Biochemist: The site on this bacterial RidA family protein is made of loops, where greasy side chains lie among polar groups that water already satisfies. How can a nanobody compete with that water?

The target sequence is: MKQAIFSSKAPQPMGAYSPAVKVGDWIFISGQGPEDPVTHEVKGTTIEEQTKYTVENVLAILAEAGGKPEDVVQVHVFLQDLNDFARFNQVYAQYFPDPKPARATVGCNLINNIMIEIDAIAFTG

The starting nanobody is: QVKLQQSGGGLVQPGGSLRLSCAASESFGGLYRMGWYRQAPGNQRELVATINSDGTIYYADSVKGRFTISRDNAKNTVYLQMNNLEPGDTAVYYCNLFALVDPKKLATYWGQGTQVTVSS

The predicted pose of the binder on its target:
Amino acid sequence: MKQAIFSSKAPQPMGAYSPAVKVGDWIFISGQGPEDPVTHEVKGTTIEEQTKYTVENVLAILAEAGGKPEDVVQVHVFLQDLNDFARFNQVYAQYFPDPKPARATVGCNLINNIMIEIDAIAFTG
Amino acid sequence: QVKLQQSGGGLVQPGGSLRLSCAASESFGGLYRMGWYRQAPGNQRELVATINSDGTIYYADSVKGRFTISRDNAKNTVYLQMNNLEPGDTAVYYCNLFALVDPKKLATYWGQGTQVTVSS
């Protein structure tokens, strides 16, 4: 039976999705952007800042579900501009211990004019 | 510029009921979320309840079963029915709207705040 996970430390969803869904030892975290958890305003004007706030939102939801950064096994990264890859990666690397999660990074248009969106899958077992 | 006009609130005894209203100055045909946050003195503003444009509702654990959020689309108004009020519900309650106001942008609006006081 799947369980929806909500965190007061991450933005509440506007659409038809849960912030995360937990199924046994698996945690599936919806795509997060660099929005403020309370006001939903975009925080940060650089890819470095937006990466920080985005990962912090992912990790807040993960913590609410009972997971830790080392439990993350897969990440998808969506960049508005692929020229930001190196700068995003430098910040991103600071949040996940070895062994690093599996990852895909792609460029695409993002809602709300954000520079980056990140989702994650974690396994706690 | 969207404006949120709140009404309701006041002083009530424990176990009592109040109903808050929040009217938006215009309708939204797209993606939006309306809801209520509250702030007690010395605390950060916390989420109480929300209703999305698709009808999805969320309640904070502290109010589940006691509070009911509802919407009247014809009047662009959301309501918060607050039953079995406790002293811990004492706070300023703020109406909030997140809305898609441009194909790619979300905007945030806040009401002026309404005091709710629960005291014996």

Structural biologist: It has to cover nonpolar surface while replacing the hydrogen bonds it displaces. The starting design has no reliably predicted binding position. All structures and outcomes here come from computation, not from experiment.

Biochemist: What do the binder edits R33V in CDR1 and T56M in CDR2 do?

Structural biologist: The modelled interaction gets stronger, and this becomes the running best. The nanobody now settles into place, with V33 against target Q12 and M14, and M56 against target F6, A16 and Y17. Nonpolar side chains plausibly suit these patches, though neither edit can be credited alone.

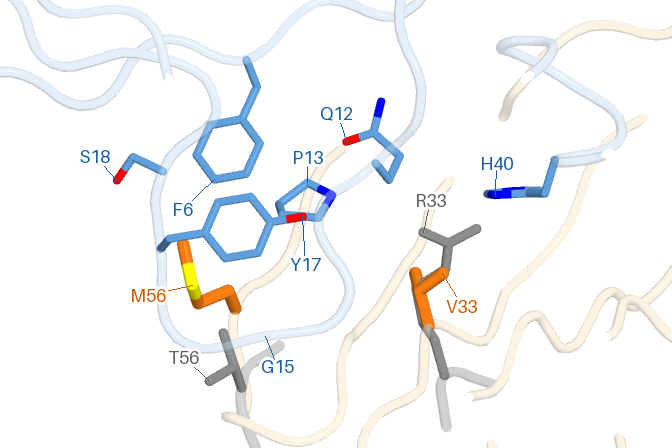
R33V and T56M near target F6, Q12 and Y17, with old side chains gray, new ones orange and target residues blue. Only one of the repeated predictions is pictured each time, with dashes for its possible hydrogen bonds; the text follows the consensus of the predictions, so the two can differ.

Biochemist: Building on that, what about Y32S and V33I in CDR1, with K104Y in CDR3?

Structural biologist: Computed binding goes down, so the edits are dropped. Binder positions 32 and 33 keep similar contacts, but Y104 loses the backbone hydrogen bonds to target N112 and N113. Although binder P103 picks up the N112 bond, contacts elsewhere with target M14 and S8 disappear.

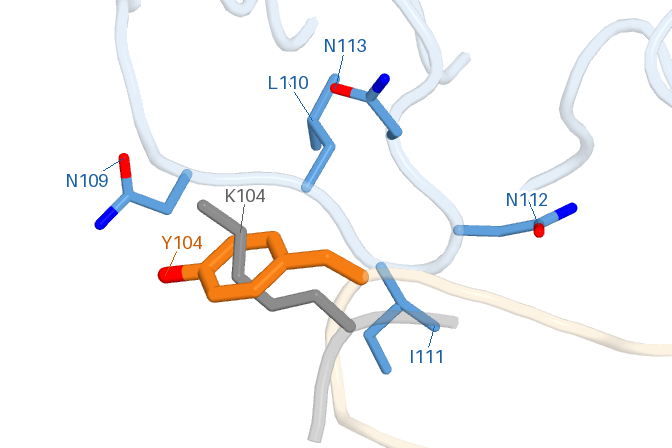
K104Y beside target N109, N112 and N113.

Biochemist: And Y58F in CDR2, with A99P and L106K in CDR3?

Structural biologist: This step is predicted to destabilize the complex greatly, leaving no dependable arrangement. In the running best, Y58 hydrogen-bonds to the backbone of target S8, and L106 rests on target M14 and N112. Removing the hydroxyl, stiffening the loop or adding charge could each contribute.

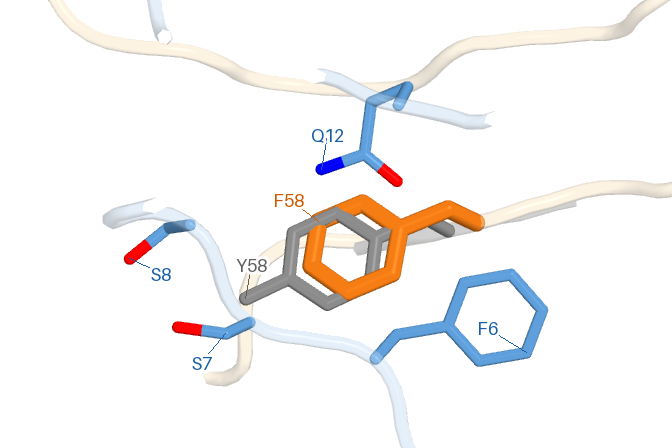
Y58F with target F6, S8 and Q12.

Biochemist: How does L31Y in CDR1 fare with F98N and L106D in CDR3?

Structural biologist: The modelled interaction gets much weaker, and the placement becomes uncertain. All three original side chains touch target M14, so the combination may dismantle a nonpolar shelter around that methionine.

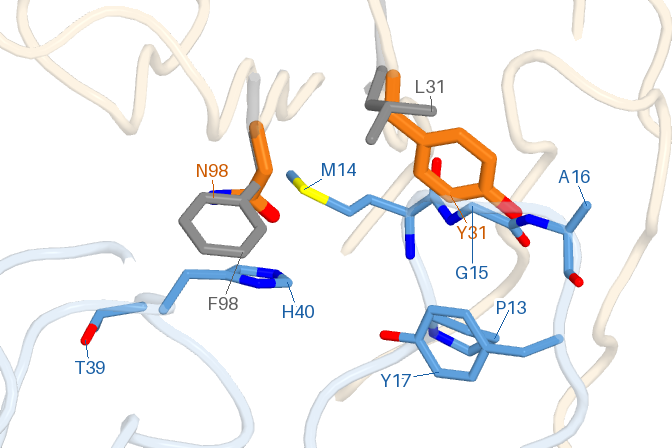
L31Y and F98N overlaid on the earlier design's pose, near target M14 and H40.

Biochemist: What happens with N52E in CDR2 plus F98T?

Structural biologist: Computed binding falls sharply, with no clear docking. Binder N52 normally hydrogen-bonds to the backbone of target P13 and G15, and glutamate cannot donate hydrogen bonds as an amide does. That may matter, but F98 also gives up the ring that meets target M14 and H40.

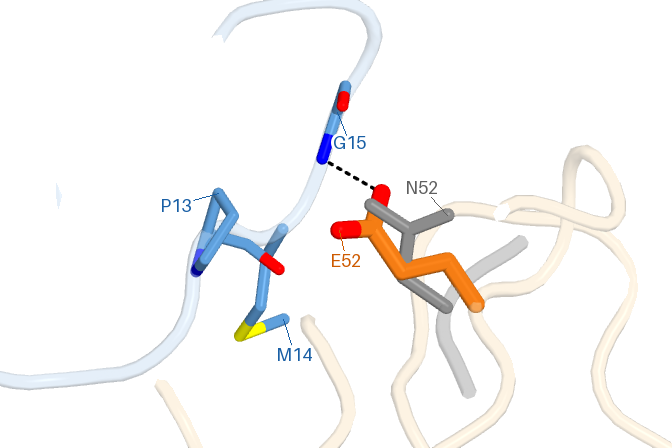
N52E beside target P13, M14 and G15.

Biochemist: Suppose CDR3 takes F98I, A99P and L106E together.

Structural biologist: That is expected to reduce affinity severely, and no trustworthy complex emerges. Binder A99 only grazes target M14, but proline could reshape the loop, while E106 puts charge where leucine meets that methionine. The individual effects cannot be separated.

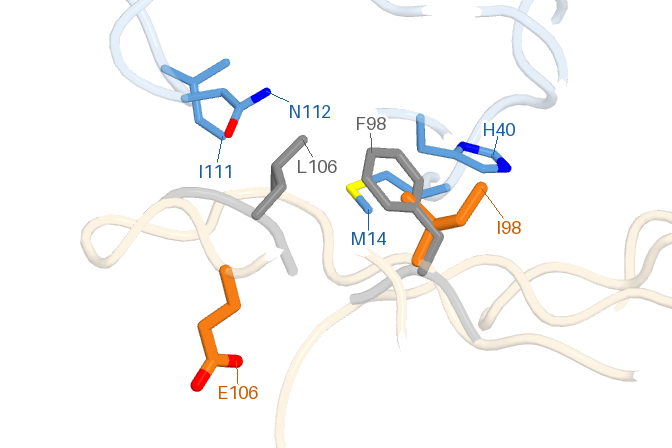
F98I and L106E overlaid on the earlier design's pose, near target M14, H40 and N112.

Biochemist: What about S53L in CDR2 with F98M?

Structural biologist: The modelled interaction weakens. Binder S53 hydrogen-bonds to the backbone of target M14, whereas leucine finds no lasting partner. Binder M98 keeps target H40 but trades M14 for T39. New contacts elsewhere apparently fail to compensate.

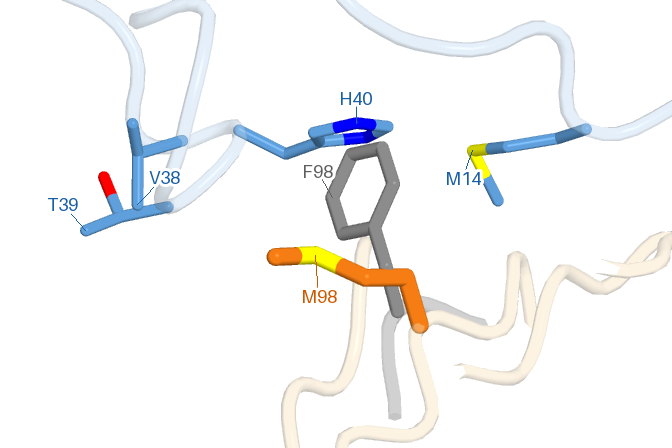
F98M among target M14, T39 and H40.

Biochemist: And L100F, L106I and T108E, all in CDR3?

Structural biologist: They are predicted to destabilize the complex heavily, leaving its geometry unresolved. In the running best, L100 lies against target I111, and T108 hydrogen-bonds to the backbone of target T39. Altered nonpolar shapes or the missing hydroxyl could be responsible.

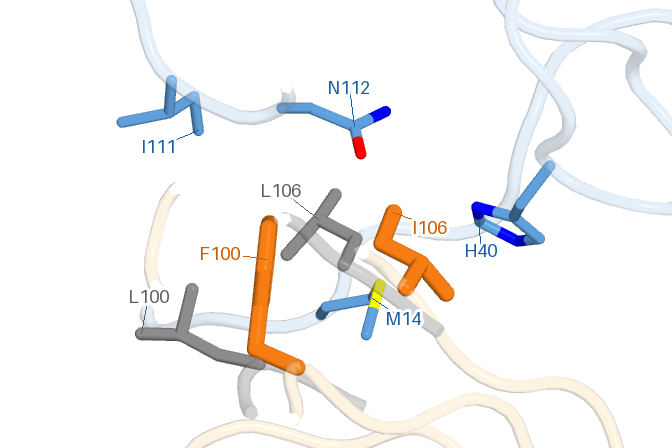
L106I and L100F near target M14, I111 and N112.

Biochemist: What does F98K do alone?

Structural biologist: Computed binding is essentially unchanged, so F98 stays. Lysine leaves target M14, but lies along T39 and H40 and hydrogen-bonds to the V38 backbone. Its long carbon stem and polar tip seem to repay the lost ring.

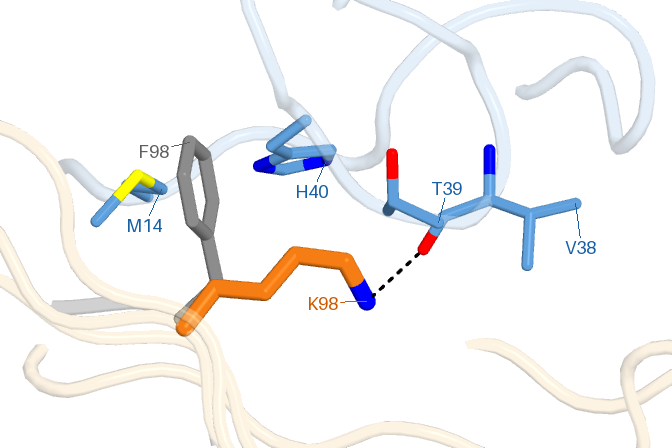
F98K with target M14, V38, T39 and H40.

Biochemist: How about V33Y with T50E in CDR2?

Structural biologist: Expected affinity drops steeply, and the nanobody has no settled position. Both original residues contact target Q12, and V33 also meets target M14. Larger replacements may crowd that loop, or the new charge may be unwelcome.

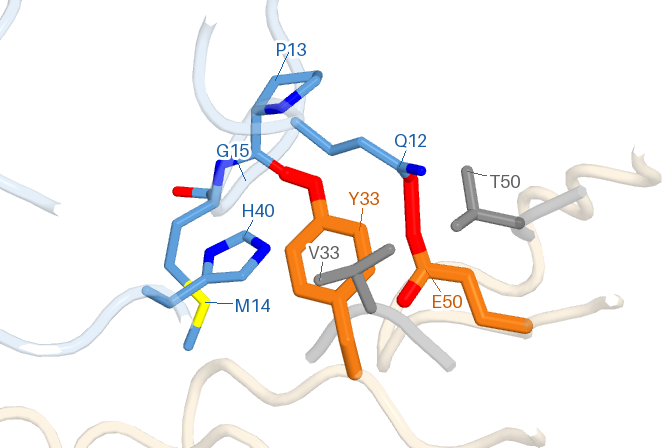
V33Y and T50E near target Q12 and M14.

Biochemist: What follows from T50V, N52M and L100I?

Structural biologist: The modelled interaction becomes far weaker, with no credible placement. Methionine cannot reproduce the hydrogen bonds from binder N52 to the target backbone. That is a plausible cause, although the edits facing target Q12 and I111 may share the blame.

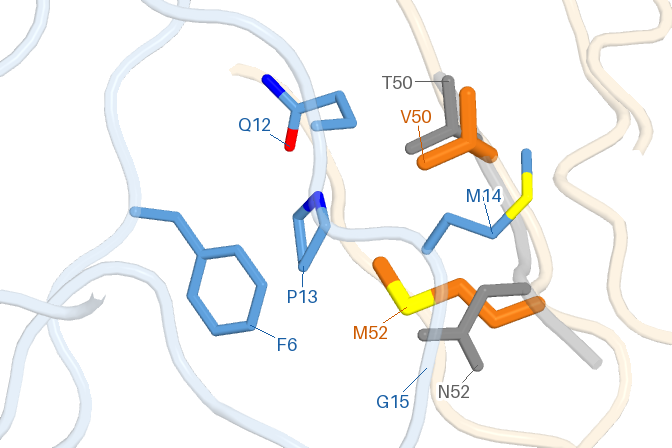
N52M and T50V beside target Q12, P13 and G15.

Biochemist: And L31I in CDR1, with K105T and T108V in CDR3?

Structural biologist: Computed binding goes down. Contacts at binder positions 31 and 105 hardly change. V108 touches target T39 but lacks the hydroxyl to bond with its backbone, which may explain part of the decline. Binder S53 also loses its bond to target M14.

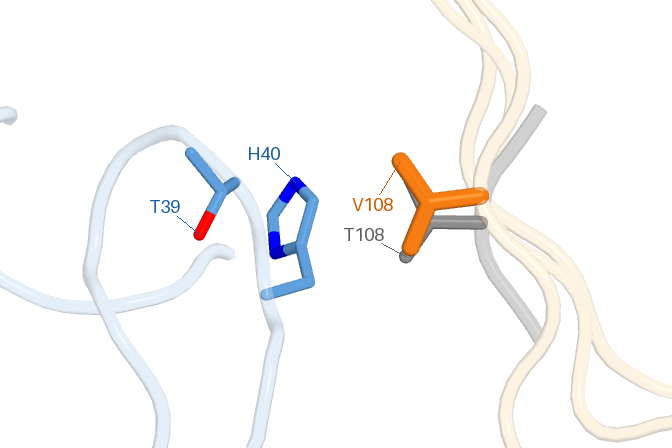
T108V next to target T39 and H40.

Biochemist: What about L106S by itself?

Structural biologist: Predicted affinity holds about level, and the running best stands. Serine gives up leucine's packing but hydrogen-bonds to target N112, while binder L100 gains contact with target M14 and N112. Leucine therefore appears dispensable here, perhaps because a neighbor covers for it.

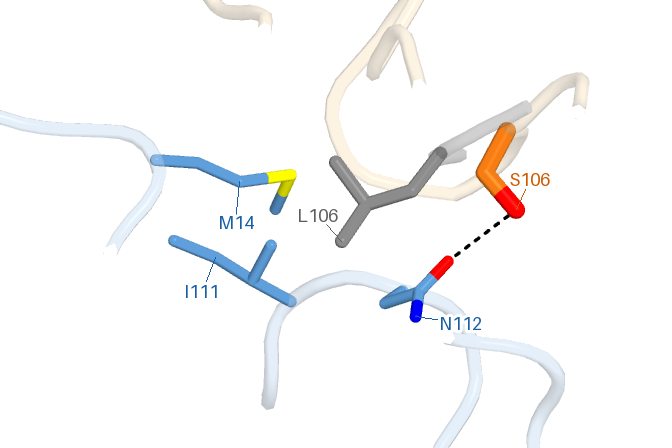
L106S with target M14, I111 and N112.

Biochemist: What comes of T50D, F98I and L106V?

Structural biologist: This step is predicted to stabilize the complex and becomes the running best. Binder I98 keeps target M14 and H40 and adds T39, which binder T108 now also rests against. D50 still meets target Q12, while V106 only brushes the target. A closer fit around target T39 may outweigh the lost backbone bonds from binder K104. Evidently F98I is acceptable in this company.

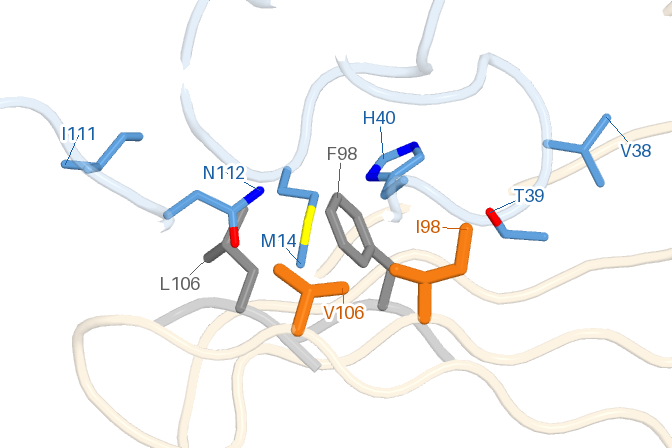
F98I and L106V among target M14, T39, H40 and N112.

Biochemist: From there, what about D54V in CDR2, with I98N and T108L?

Structural biologist: They are expected to reduce affinity and are not kept. Binder positions 54 and 108 lose their hydrogen bonds to the backbone of target A16 and T39, respectively. N98 gains one to target V38 but lets go of M14 and T39, apparently a poor exchange overall.

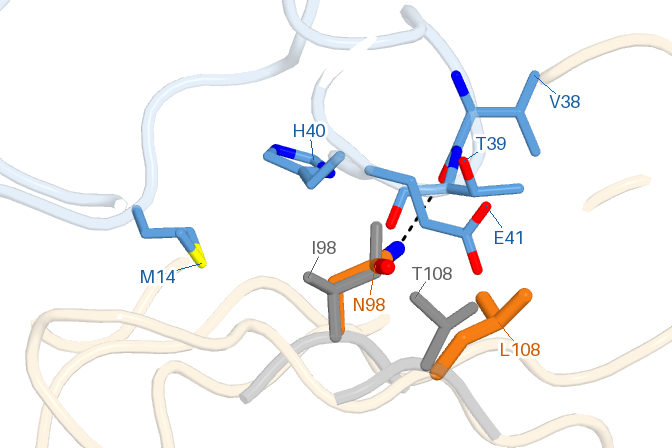
I98N and T108L near target M14, V38, T39 and H40.

Biochemist: What if D50T restores the original threonine?

Structural biologist: Computed binding goes up, giving a new running best. Threonine touches target Q12 less than aspartate does, so contacts don't explain the gain. Removing a partly buried charge might. The earlier improvement thus seems to belong to F98I and L106V as a pair.

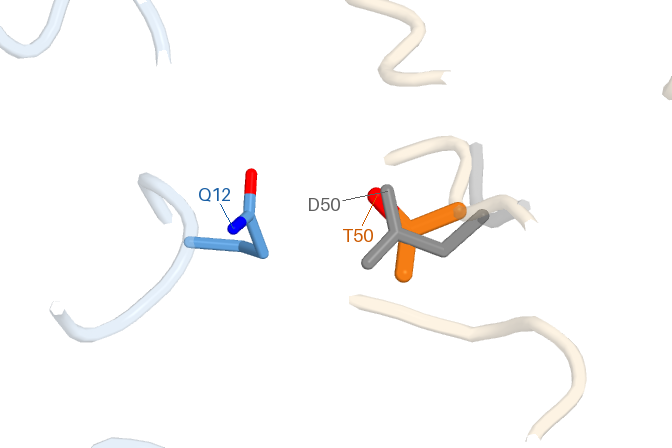
D50T beside target Q12.

Biochemist: And N52R?

Structural biologist: The modelled interaction gets much weaker, so N52 stays. Arginine bonds to the backbone of target G15 and Y17, but the P13 bond vanishes, and binder D54 loses its hold on target G15 and A16. The long side chain probably disrupts a close-fitting polar arrangement.

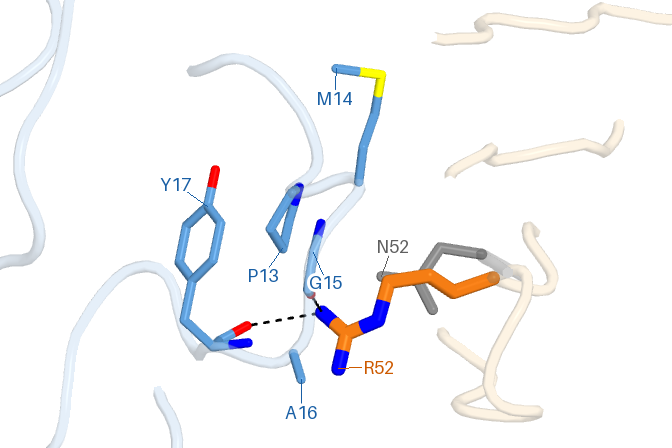
N52R with target P13, G15, A16 and Y17.

Biochemist: Which design comes out best overall?

Structural biologist: The one carrying R33V, T56M, F98I and L106V. Its predicted binding is far stronger than at the start, though confidence in the interface is only moderate.

Its sequence is: QVKLQQSGGGLVQPGGSLRLSCAASESFGGLYVMGWYRQAPGNQRELVATINSDGMIYYADSVKGRFTISRDNAKNTVYLQMNNLEPGDTAVYYCNLIALVDPKKVATYWGQGTQVTVSS

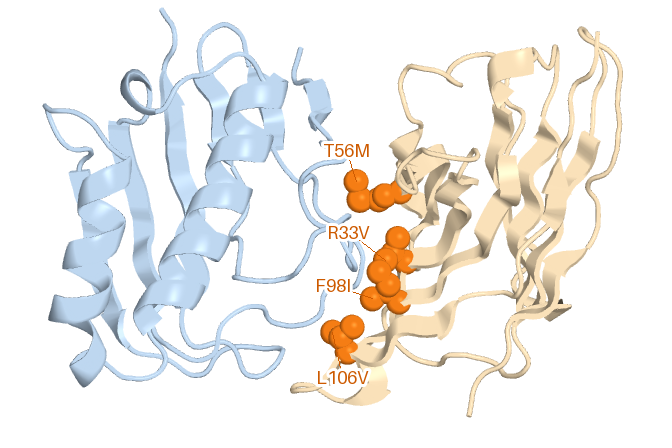
The final complex, with the target pale blue, the binder pale orange and side chains that differ from the start as orange spheres.

Biochemist: So what does this target want from a binder?

Structural biologist: The predictions favor compact nonpolar side chains around target M14, supplied by binder V33 and I98. Further packing comes from binder Y58 on target F6 and Q12, and L100 on target I111. The framework contributes too, with L47 on target S8 and Q12, and Y37 and W110 on target V38. Binder M56 and V106 arrive in favorable combinations but are not among the main final contacts.

They also favor short polar side chains that bond to the target's backbone: binder N52 to P13 and G15, D54 to A16, and T108 to T39. The backbone of binder P103 adds a bond to target N112.

The clearest things to avoid are arginine at binder position 52 and aspartate at 50. Tyrosine at 33, proline at 99, charge at 106 and loss of the hydroxyl at 108 also look unfavorable, but each appears only alongside other edits.